# Designing a minibinder for a grass phosphotransfer protein

The surface covered by this binder was mostly helical: a hydrophobic patch of leucine, phenylalanine and valine, bordered by acidic and polar side chains and a stretch of glycine and serines. It belonged to a histidine-containing phosphotransfer protein from the grass family, Poaceae. All structures and binding outcomes here came from computer predictions, not measurements.

Target sequence: MAAAALREQLNALLSSMFSQGLVDEQFQQLQMLQDEGGTPGFVAEVVTLFCDDAERIIAEIATLLEQPIVNFDKVDAYVHQLKGSSASVGAQKVKFTCMQFRQLCQEKSRDGCLMALAVVRNDFYDLRNKFQTMLQVVPYLFFLVFDLQIITTYKVMIDNVCVSCNLKITTLVFLLLKFITRYIMARSYAGSF

Starting 63-residue binder: MSSSSSSEKRQRQLERAQRLARLYTGNDDDDDDDDDDDDDYGSSRFSKKIAAQIARIIARLSQ

Predicted starting complex, target first:
Amino acid sequence: MAAAALREQLNALLSSMFSQGLVDEQFQQLQMLQDEGGTPGFVAEVVTLFCDDAERIIAEIATLLEQPIVNFDKVDAYVHQLKGSSASVGAQKVKFTCMQFRQLCQEKSRDGCLMALAVVRNDFYDLRNKFQTMLQVVPYLFFLVFDLQIITTYKVMIDNVCVSCNLKITTLVFLLLKFITRYIMARSYAGSF
Amino acid sequence: MSSSSSSEKRQRQLERAQRLARLYTGNDDDDDDDDDDDDDYGSSRFSKKIAAQIARIIARLSQ
Repeated sequence: MAAAALREQLNALLSSMFSQGLVDEQFQQLQMLQDEGGTPGFVAEVVTLFCDDAERIIAEIATLLEQPIVNFDKVDAYVHQLKGSSASVGAQKVKFTCMQFRQLCQEKSRDGCLMALAVVRNDFYDLRNKFQTMLQVVPYLFFLVFDLQIITTYKVMIDNVCVSCNLKITTLVFLLLKFITRYIMARSYAGSF
Repeated sequence: MSSSSSSEKRQRQLERAQRLARLYTGNDDDDDDDDDDDDDYGSSRFSKKIAAQIARIIARLSQ
């Protein structure tokens, strides 16, 4: 009942991400690898690592573009790395924007690269926000399905990690998914999303 | 038939895992590209971590 509503909400979010072109069939391949019962939390780990890496790369590009003399070869190398990471997780929109960014690096236009960085940043933040929403729904679904003892144990673990790590929510969701998904799969939830 | 084969599902998952592993481990050596090639997935720490996860999946599916 409540679990069915959350599953519908998750499916609607995923459908919107595909229809908006934020993710492509490569992302679907990652979901399929997770769904067949062997790899709880795999997608959560992949998207968390991608988002952390992409934020670092975007910050490095911004730093390079702020220099009085811009090293466009180094900017291009970071953009290429972000393009590769985006392709590997199926982040189609970010990948496409990175391809356009690389053309501006070849033109050695500081202003062109600053505009392209703003577009990449916006596309990435849209994707990251949707990934964060996707990853947060699973704990509520788990909370609604499992008994109080198990939920209390994971709540204590989440609180301790939040205090210790000064709030990396994506890391917490990843850890929670690793423990919870094994329990869900033991109860015959196949985990297909 | 849909109930037919956990062996067929396992084989499909193994093939998928192997294909994905190539994206994160083997392709980045020949594809540092000076052009628009998409197959530079991964000299990064991100790629290595994902490749390690996929390698574990492959090992389990190969049992």

At the start, the binder's first helix lay against target residues Q29, L30, M32 and L33, while its third helix covered F42, V46, L49 and F50. Each variant was made from the working design, meaning the best one so far, and compared with it.

1. The first variant combined A17G and R19P in the binder's first helix, where A17 rested on target L33 and R19 hydrogen-bonded to target Q29. The pair was predicted to diminish binding sharply and was dropped. No reliable bound arrangement emerged. Glycine and proline both tend to destabilize helices, so either may have disturbed this one.

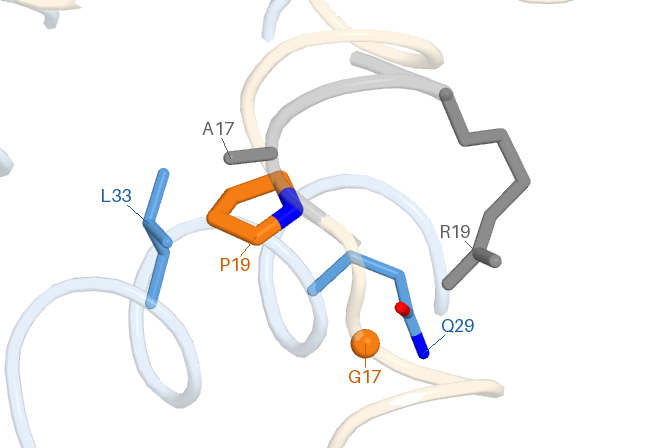
R19P and A17G overlaid on the earlier pose near target Q29 and L33, with old side chains gray, new ones orange and target residues blue. Throughout, dashed lines are the polar contacts of just the one model drawn; a bond that most other predictions lack is treated as absent in the text.

2. Q13Y, R16Q, D33V and F46E came together. Binder Q13 and R16 lay against target M32 and L33, D33 grazed target H80 and R102, and F46 sat among target L49, F50 and V89. Predicted binding was greatly diminished, and the set was discarded. The binder could not be placed with confidence. A charge in the largely hydrophobic site of F46 was a plausible cause, though it was not tested alone.

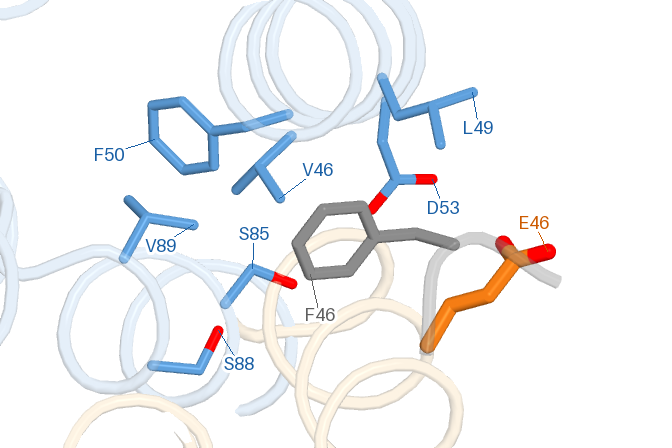
F46E overlaid on the earlier pose, among target V46, L49, F50, D53 and V89.

3. L20Y replaced a first-helix leucine nestled against target Q29, L30 and L33. This mutation was predicted to diminish binding, so leucine stayed. The variant's position on the target was uncertain, but tyrosine's larger, polar-tipped ring may have fitted poorly against the target's leucines.

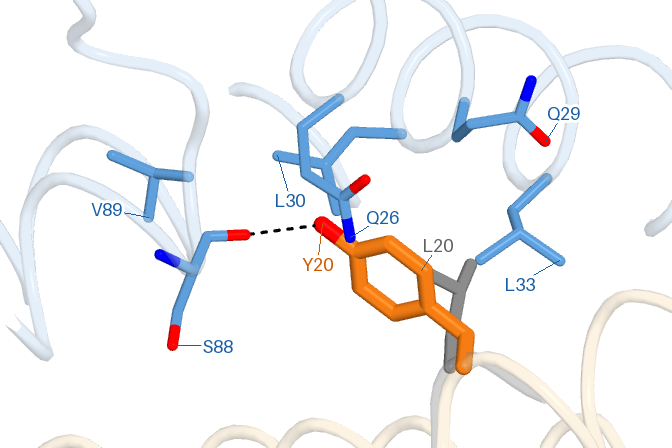
L20Y with target Q26, Q29, L30 and L33.

4. Q53R changed a third-helix glutamine that leaned on target F42 and E45 and hydrogen-bonded to the latter. It was predicted to boost binding and entered the working design. Arginine kept both neighbors and formed a salt bridge with E45. It probably suited this edge of the patch because its long stem could cover the aromatic ring while its positive tip met the acid.

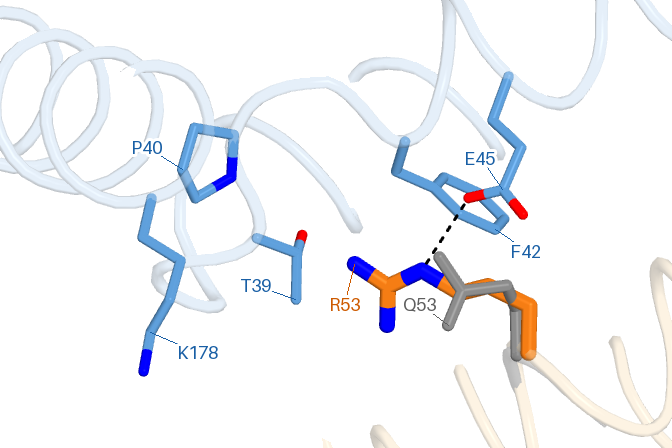
Q53R with target T39, F42 and E45.

5. Y41L and L61T altered a second-helix tyrosine lying on target Q81 and G84 and a third-helix leucine that brushed target G37. Together they diminished predicted binding, and neither was kept. L41 only skimmed Q81, and T61 had no lasting contact. Binder R16 gained a salt bridge to target E36, but A17 left target L33 and R60 lost its hydrogen bond to the target's G38 backbone. Looser packing from either mutation could have been responsible.

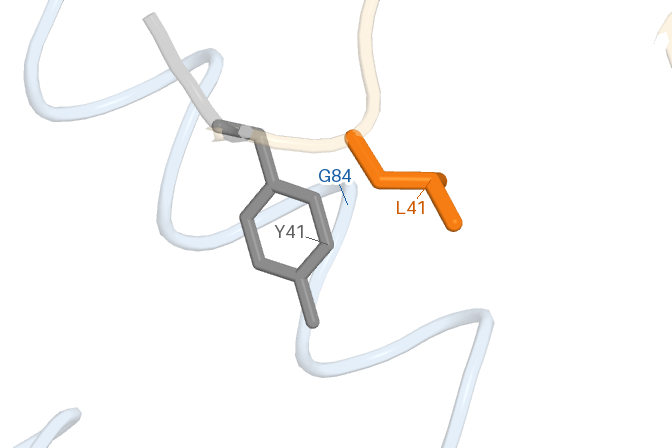
Y41L near target G84, with the old binder overlaid on the new pose.

6. L23V was paired with D37H. In the first helix, L23 touched target S88, while D37 in the second had no stable partner. The prediction was a boost to binding, and both mutations were carried forward. V23 still touched S88 and H37 made no steady contact in this model, so the contacts did not explain the gain.

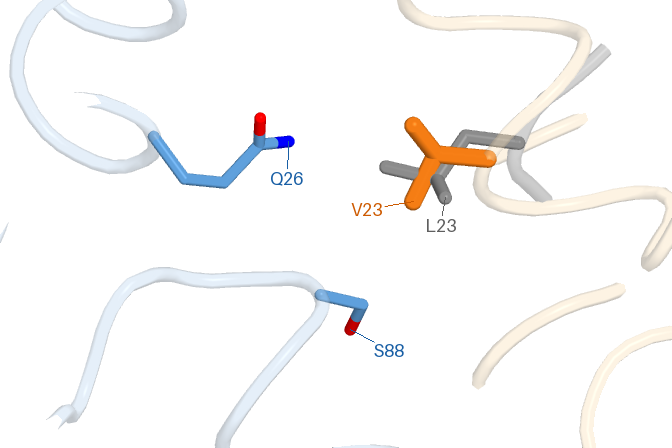
L23V with target Q26 and S88.

7. Q13L and D40V came next. Binder Q13 now hydrogen-bonded to target E36 and lay against G37, whereas D40 had no regular contact. This variant was predicted to diminish binding and was set aside. L13 touched target L33, E36 and G37 without the hydrogen bond, V40 stayed unengaged, and binder R60 lost its bond to target G38. A bulky hydrophobic group beside E36 may have been unfavorable, but D40V could also have contributed.

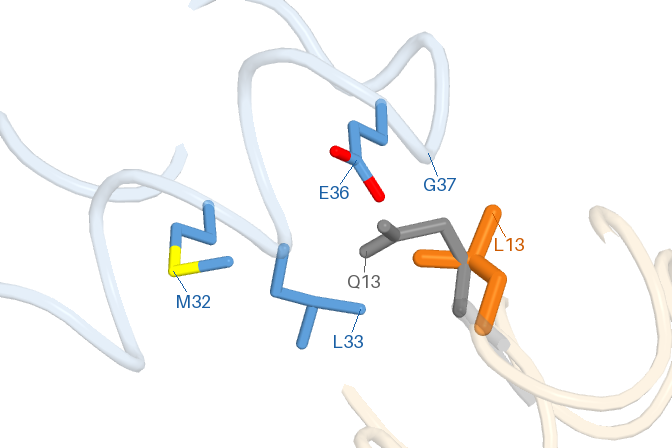
Q13L with target M32, L33, E36 and G37.

8. S43R replaced a second-helix serine that had no settled contact with the target. Predicted binding was essentially unchanged, and serine was retained. Arginine found no partner either, which probably explained the small effect, although binder I50 lost its contact with target L49.

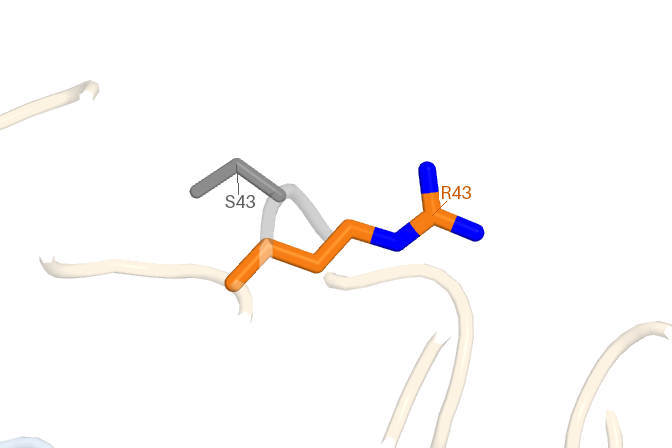
S43R, with no target residue close enough to draw.

9. L61V shortened the binder leucine that grazed target G37. On its own, it was predicted to diminish binding and was not adopted. V61 made no steady contact, and the binder lost the links from Q13 to target E36 (a hydrogen bond), A17 to L33 and R60 to G38, despite gaining a salt bridge from R16 to E36. As in variant 5, a smaller, beta-branched residue here may have shifted how the helices sat.

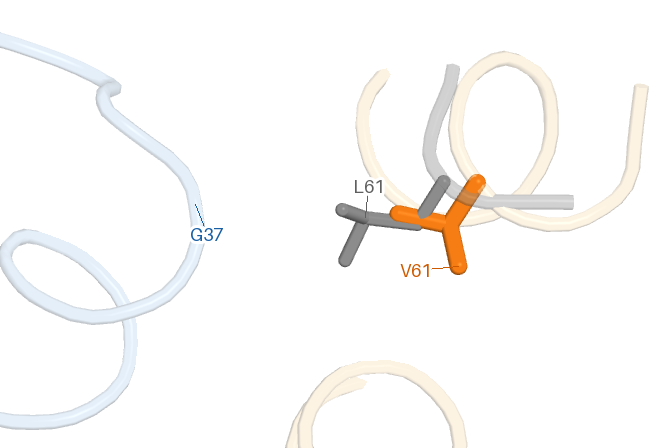
L61V beside target G37.

10. This variant carried R19Y, L20T, Y41T and I50E. Binder R19 lightly touched target Q29, L20 lay on target Q29, L30 and L33, Y41 by now lacked a steady contact, and I50 covered target V46 and L49. The combination was predicted to diminish binding severely and was rejected. No dependable pose was found. Making the hydrophobic positions 20 and 50 polar was a likely cause, though the effects could not be separated.

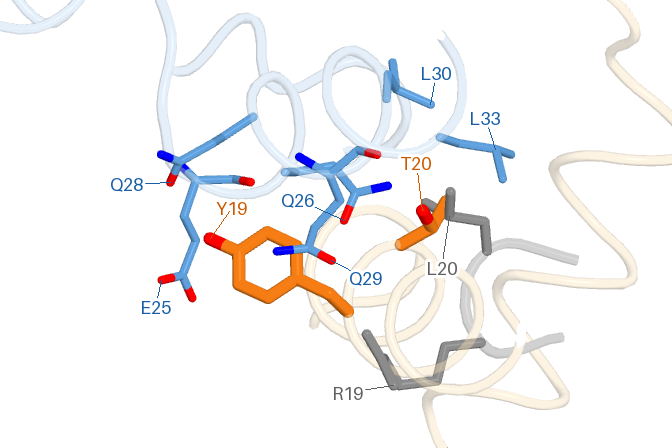
R19Y and L20T overlaid on the earlier pose near target Q26, Q29, L30 and L33.

11. K9R and Q13A in the first helix joined D39R and Y41F in the second. Of the old residues, only Q13 had steady contacts, with target E36 and G37. These mutations were predicted to boost binding, and all passed into the working design. F41 lay across target G84, S85 and S88, A13 touched E36, R9 just reached it, and R39 had no partner. Binder R16 gained a salt bridge to E36, while R60 lost its bond to target G38, suggesting that bond was dispensable. The small glycine and serines may have offered a flat seat for the phenyl ring, but no single mutation could be credited.

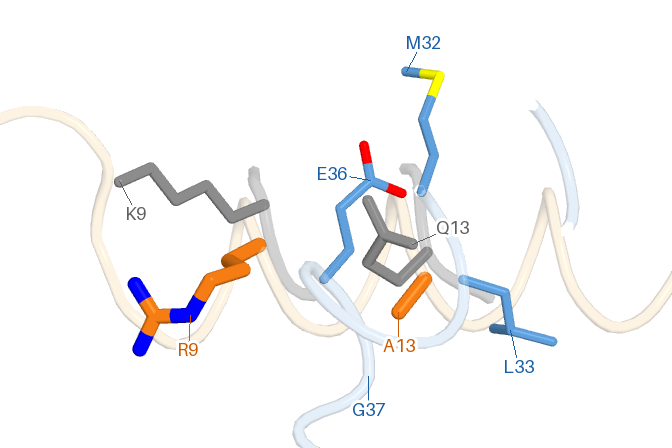
Q13A and K9R with target M32, L33, E36 and G37.

12. Y24M, D38E, R53N and I57V were tried together. Binder Y24 hydrogen-bonded to the target's S88 backbone, D38 brushed target H80, R53 paired with target E45, and I57 touched target L33, T39 and F42. Binding was predicted to diminish steeply, so the working design stood. M24 touched L30 and S88 without the hydrogen bond, E38 had no partner, N53 kept only F42, and V57 lost F42. Binder V23 also left S88, and the binder's positive R45 and R56 drew close. Several losses probably added up.

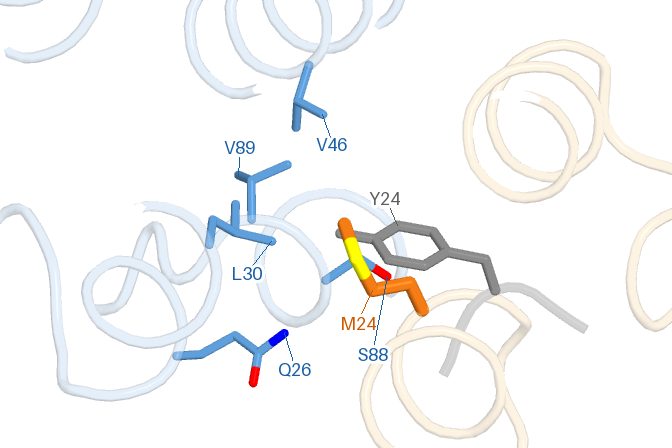
Y24M with target L30, V46, S88 and V89.

13. S7E and S43R replaced serines in the binder's first and second helices, neither in steady contact with the target. The pair left predicted binding about where it was and was not kept. Both new side chains also lacked partners, so their charges presumably lay too far away to matter.

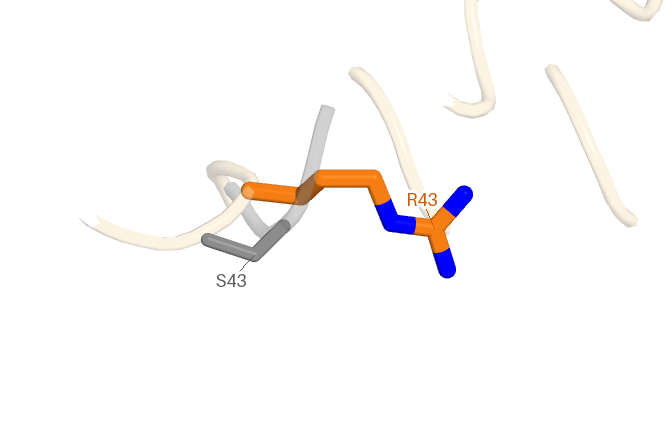
S43R, with no target residue within drawing range.

14. R16I replaced a binder arginine that hydrogen-bonded to target Q29, rested on M32 and L33, and formed a salt bridge with E36. Little change in binding was predicted, and R16 remained. Isoleucine preserved the contacts with M32 and L33, while binder R9 took up a salt bridge to E36. That packing and the substitute charge pair may have offset the lost polar contacts.

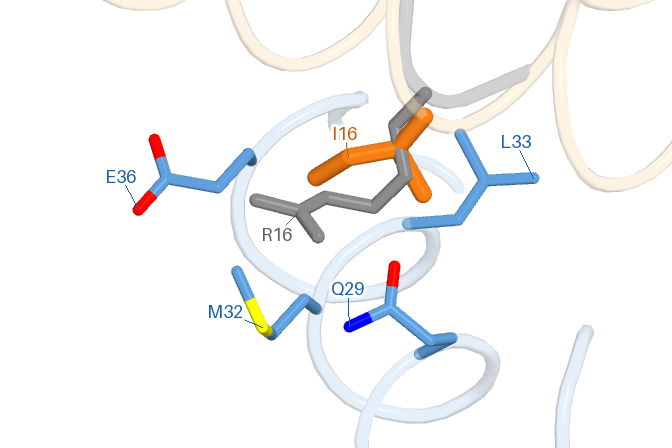
R16I with target Q29, M32, L33 and E36.

15. R16Y, Y24L, R53K and I54H spanned the first and third helices. Binder R16 reached from target Q29 to E36, Y24 bonded to target S88, R53 paired with target E45, and both R53 and I54 touched target F42. The set was predicted to diminish binding greatly and was dropped. With no trustworthy pose, the cause was unclear. A polar histidine against F42 was one candidate, as was removing the Y24 hydroxyl, a loss shared with variant 12.

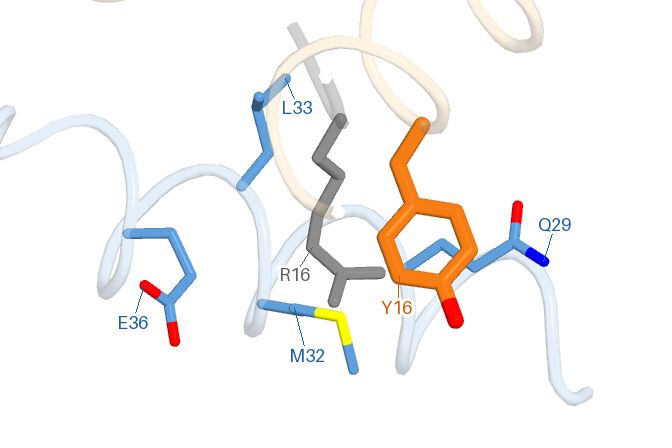
R16Y with target Q29, M32, L33 and E36.

16. S62Q changed a serine near the binder's C-terminus that had no stable target contact. Predicted binding held roughly level, and the mutation was left out. Q62 also stayed unengaged, probably too peripheral to matter. A salt bridge appeared between binder D34 and target K83 without evident benefit.

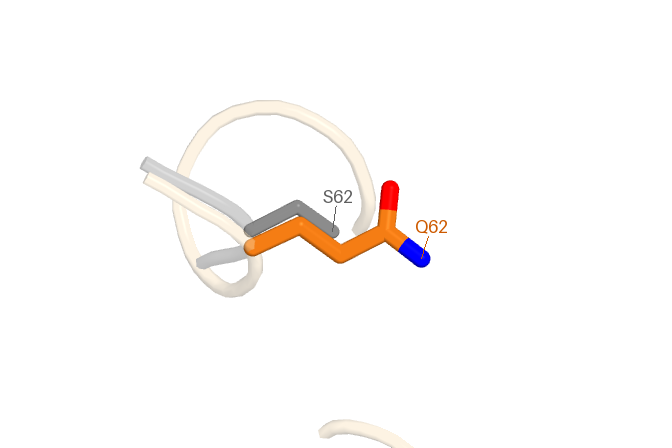
S62Q, with no target residue near enough to show.

17. K49R exchanged a third-helix lysine lying against target L49. It was predicted neither to boost nor to diminish binding appreciably, so lysine stayed. Arginine made the same contact, suggesting that either side chain's hydrocarbon stem could serve.

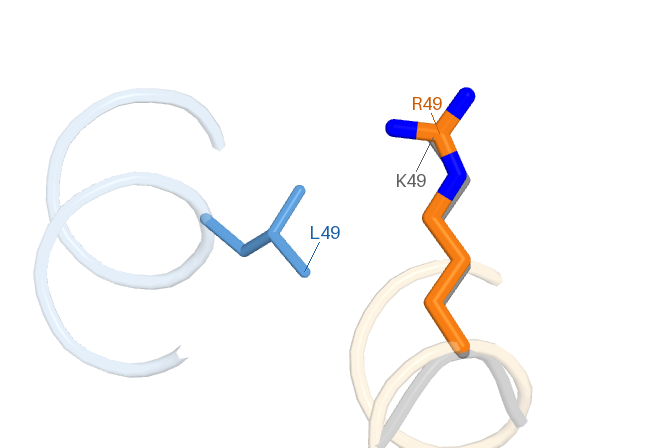
Binder mutation K49R beside target L49.

The best design overall was variant 11, which carried K9R, Q13A, L23V, D37H, D39R, Y41F and Q53R. Together, these were predicted to boost binding greatly over the start, and the interface was modelled with confidence.

Final sequence: MSSSSSSERRQRALERAQRLARVYTGNDDDDDDDDDHDRDFGSSRFSKKIAARIARIIARLSQ

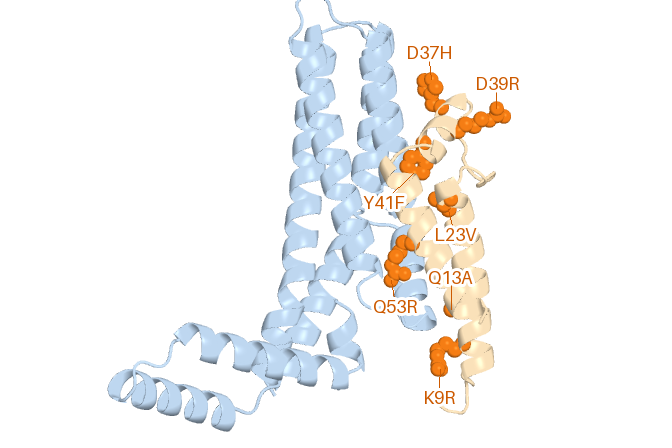
The final complex, with the target pale blue, the binder pale orange and side chains that differ from the start as orange spheres.

The predictions favored a hydrophobic center supplied by the binder's first and third helices. In the first, A17 and L20 covered target L33, and leucine was preferred to tyrosine at position 20. In the third, aromatic F46 and aliphatic I50, I54 and I57 covered the patch around target F42, V46, L49 and F50. Support for most of these came from modelled contacts and combined mutations, so their individual weights remained uncertain.

Around that center, the clearest preference was for arginine at binder position 53, opposite target E45. The favored design also placed a tyrosine at 24 to bond with the target's S88 backbone, a phenyl ring at 41 over target G84 and S85, and a positive side chain within reach of target E36. Binder D33 and D35 paired with target R102, D33 also met K83, and binder H37 hydrogen-bonded to target H80 in the final model. Binder positions 16, 43, 49 and 62 tolerated the single mutations tried.

The predictions argued against shortening binder L61, however light its contact looked. They also disfavored combinations that put glycine and proline in the first helix, removed Y24 and R53, or brought charged or polar side chains into the hydrophobic center.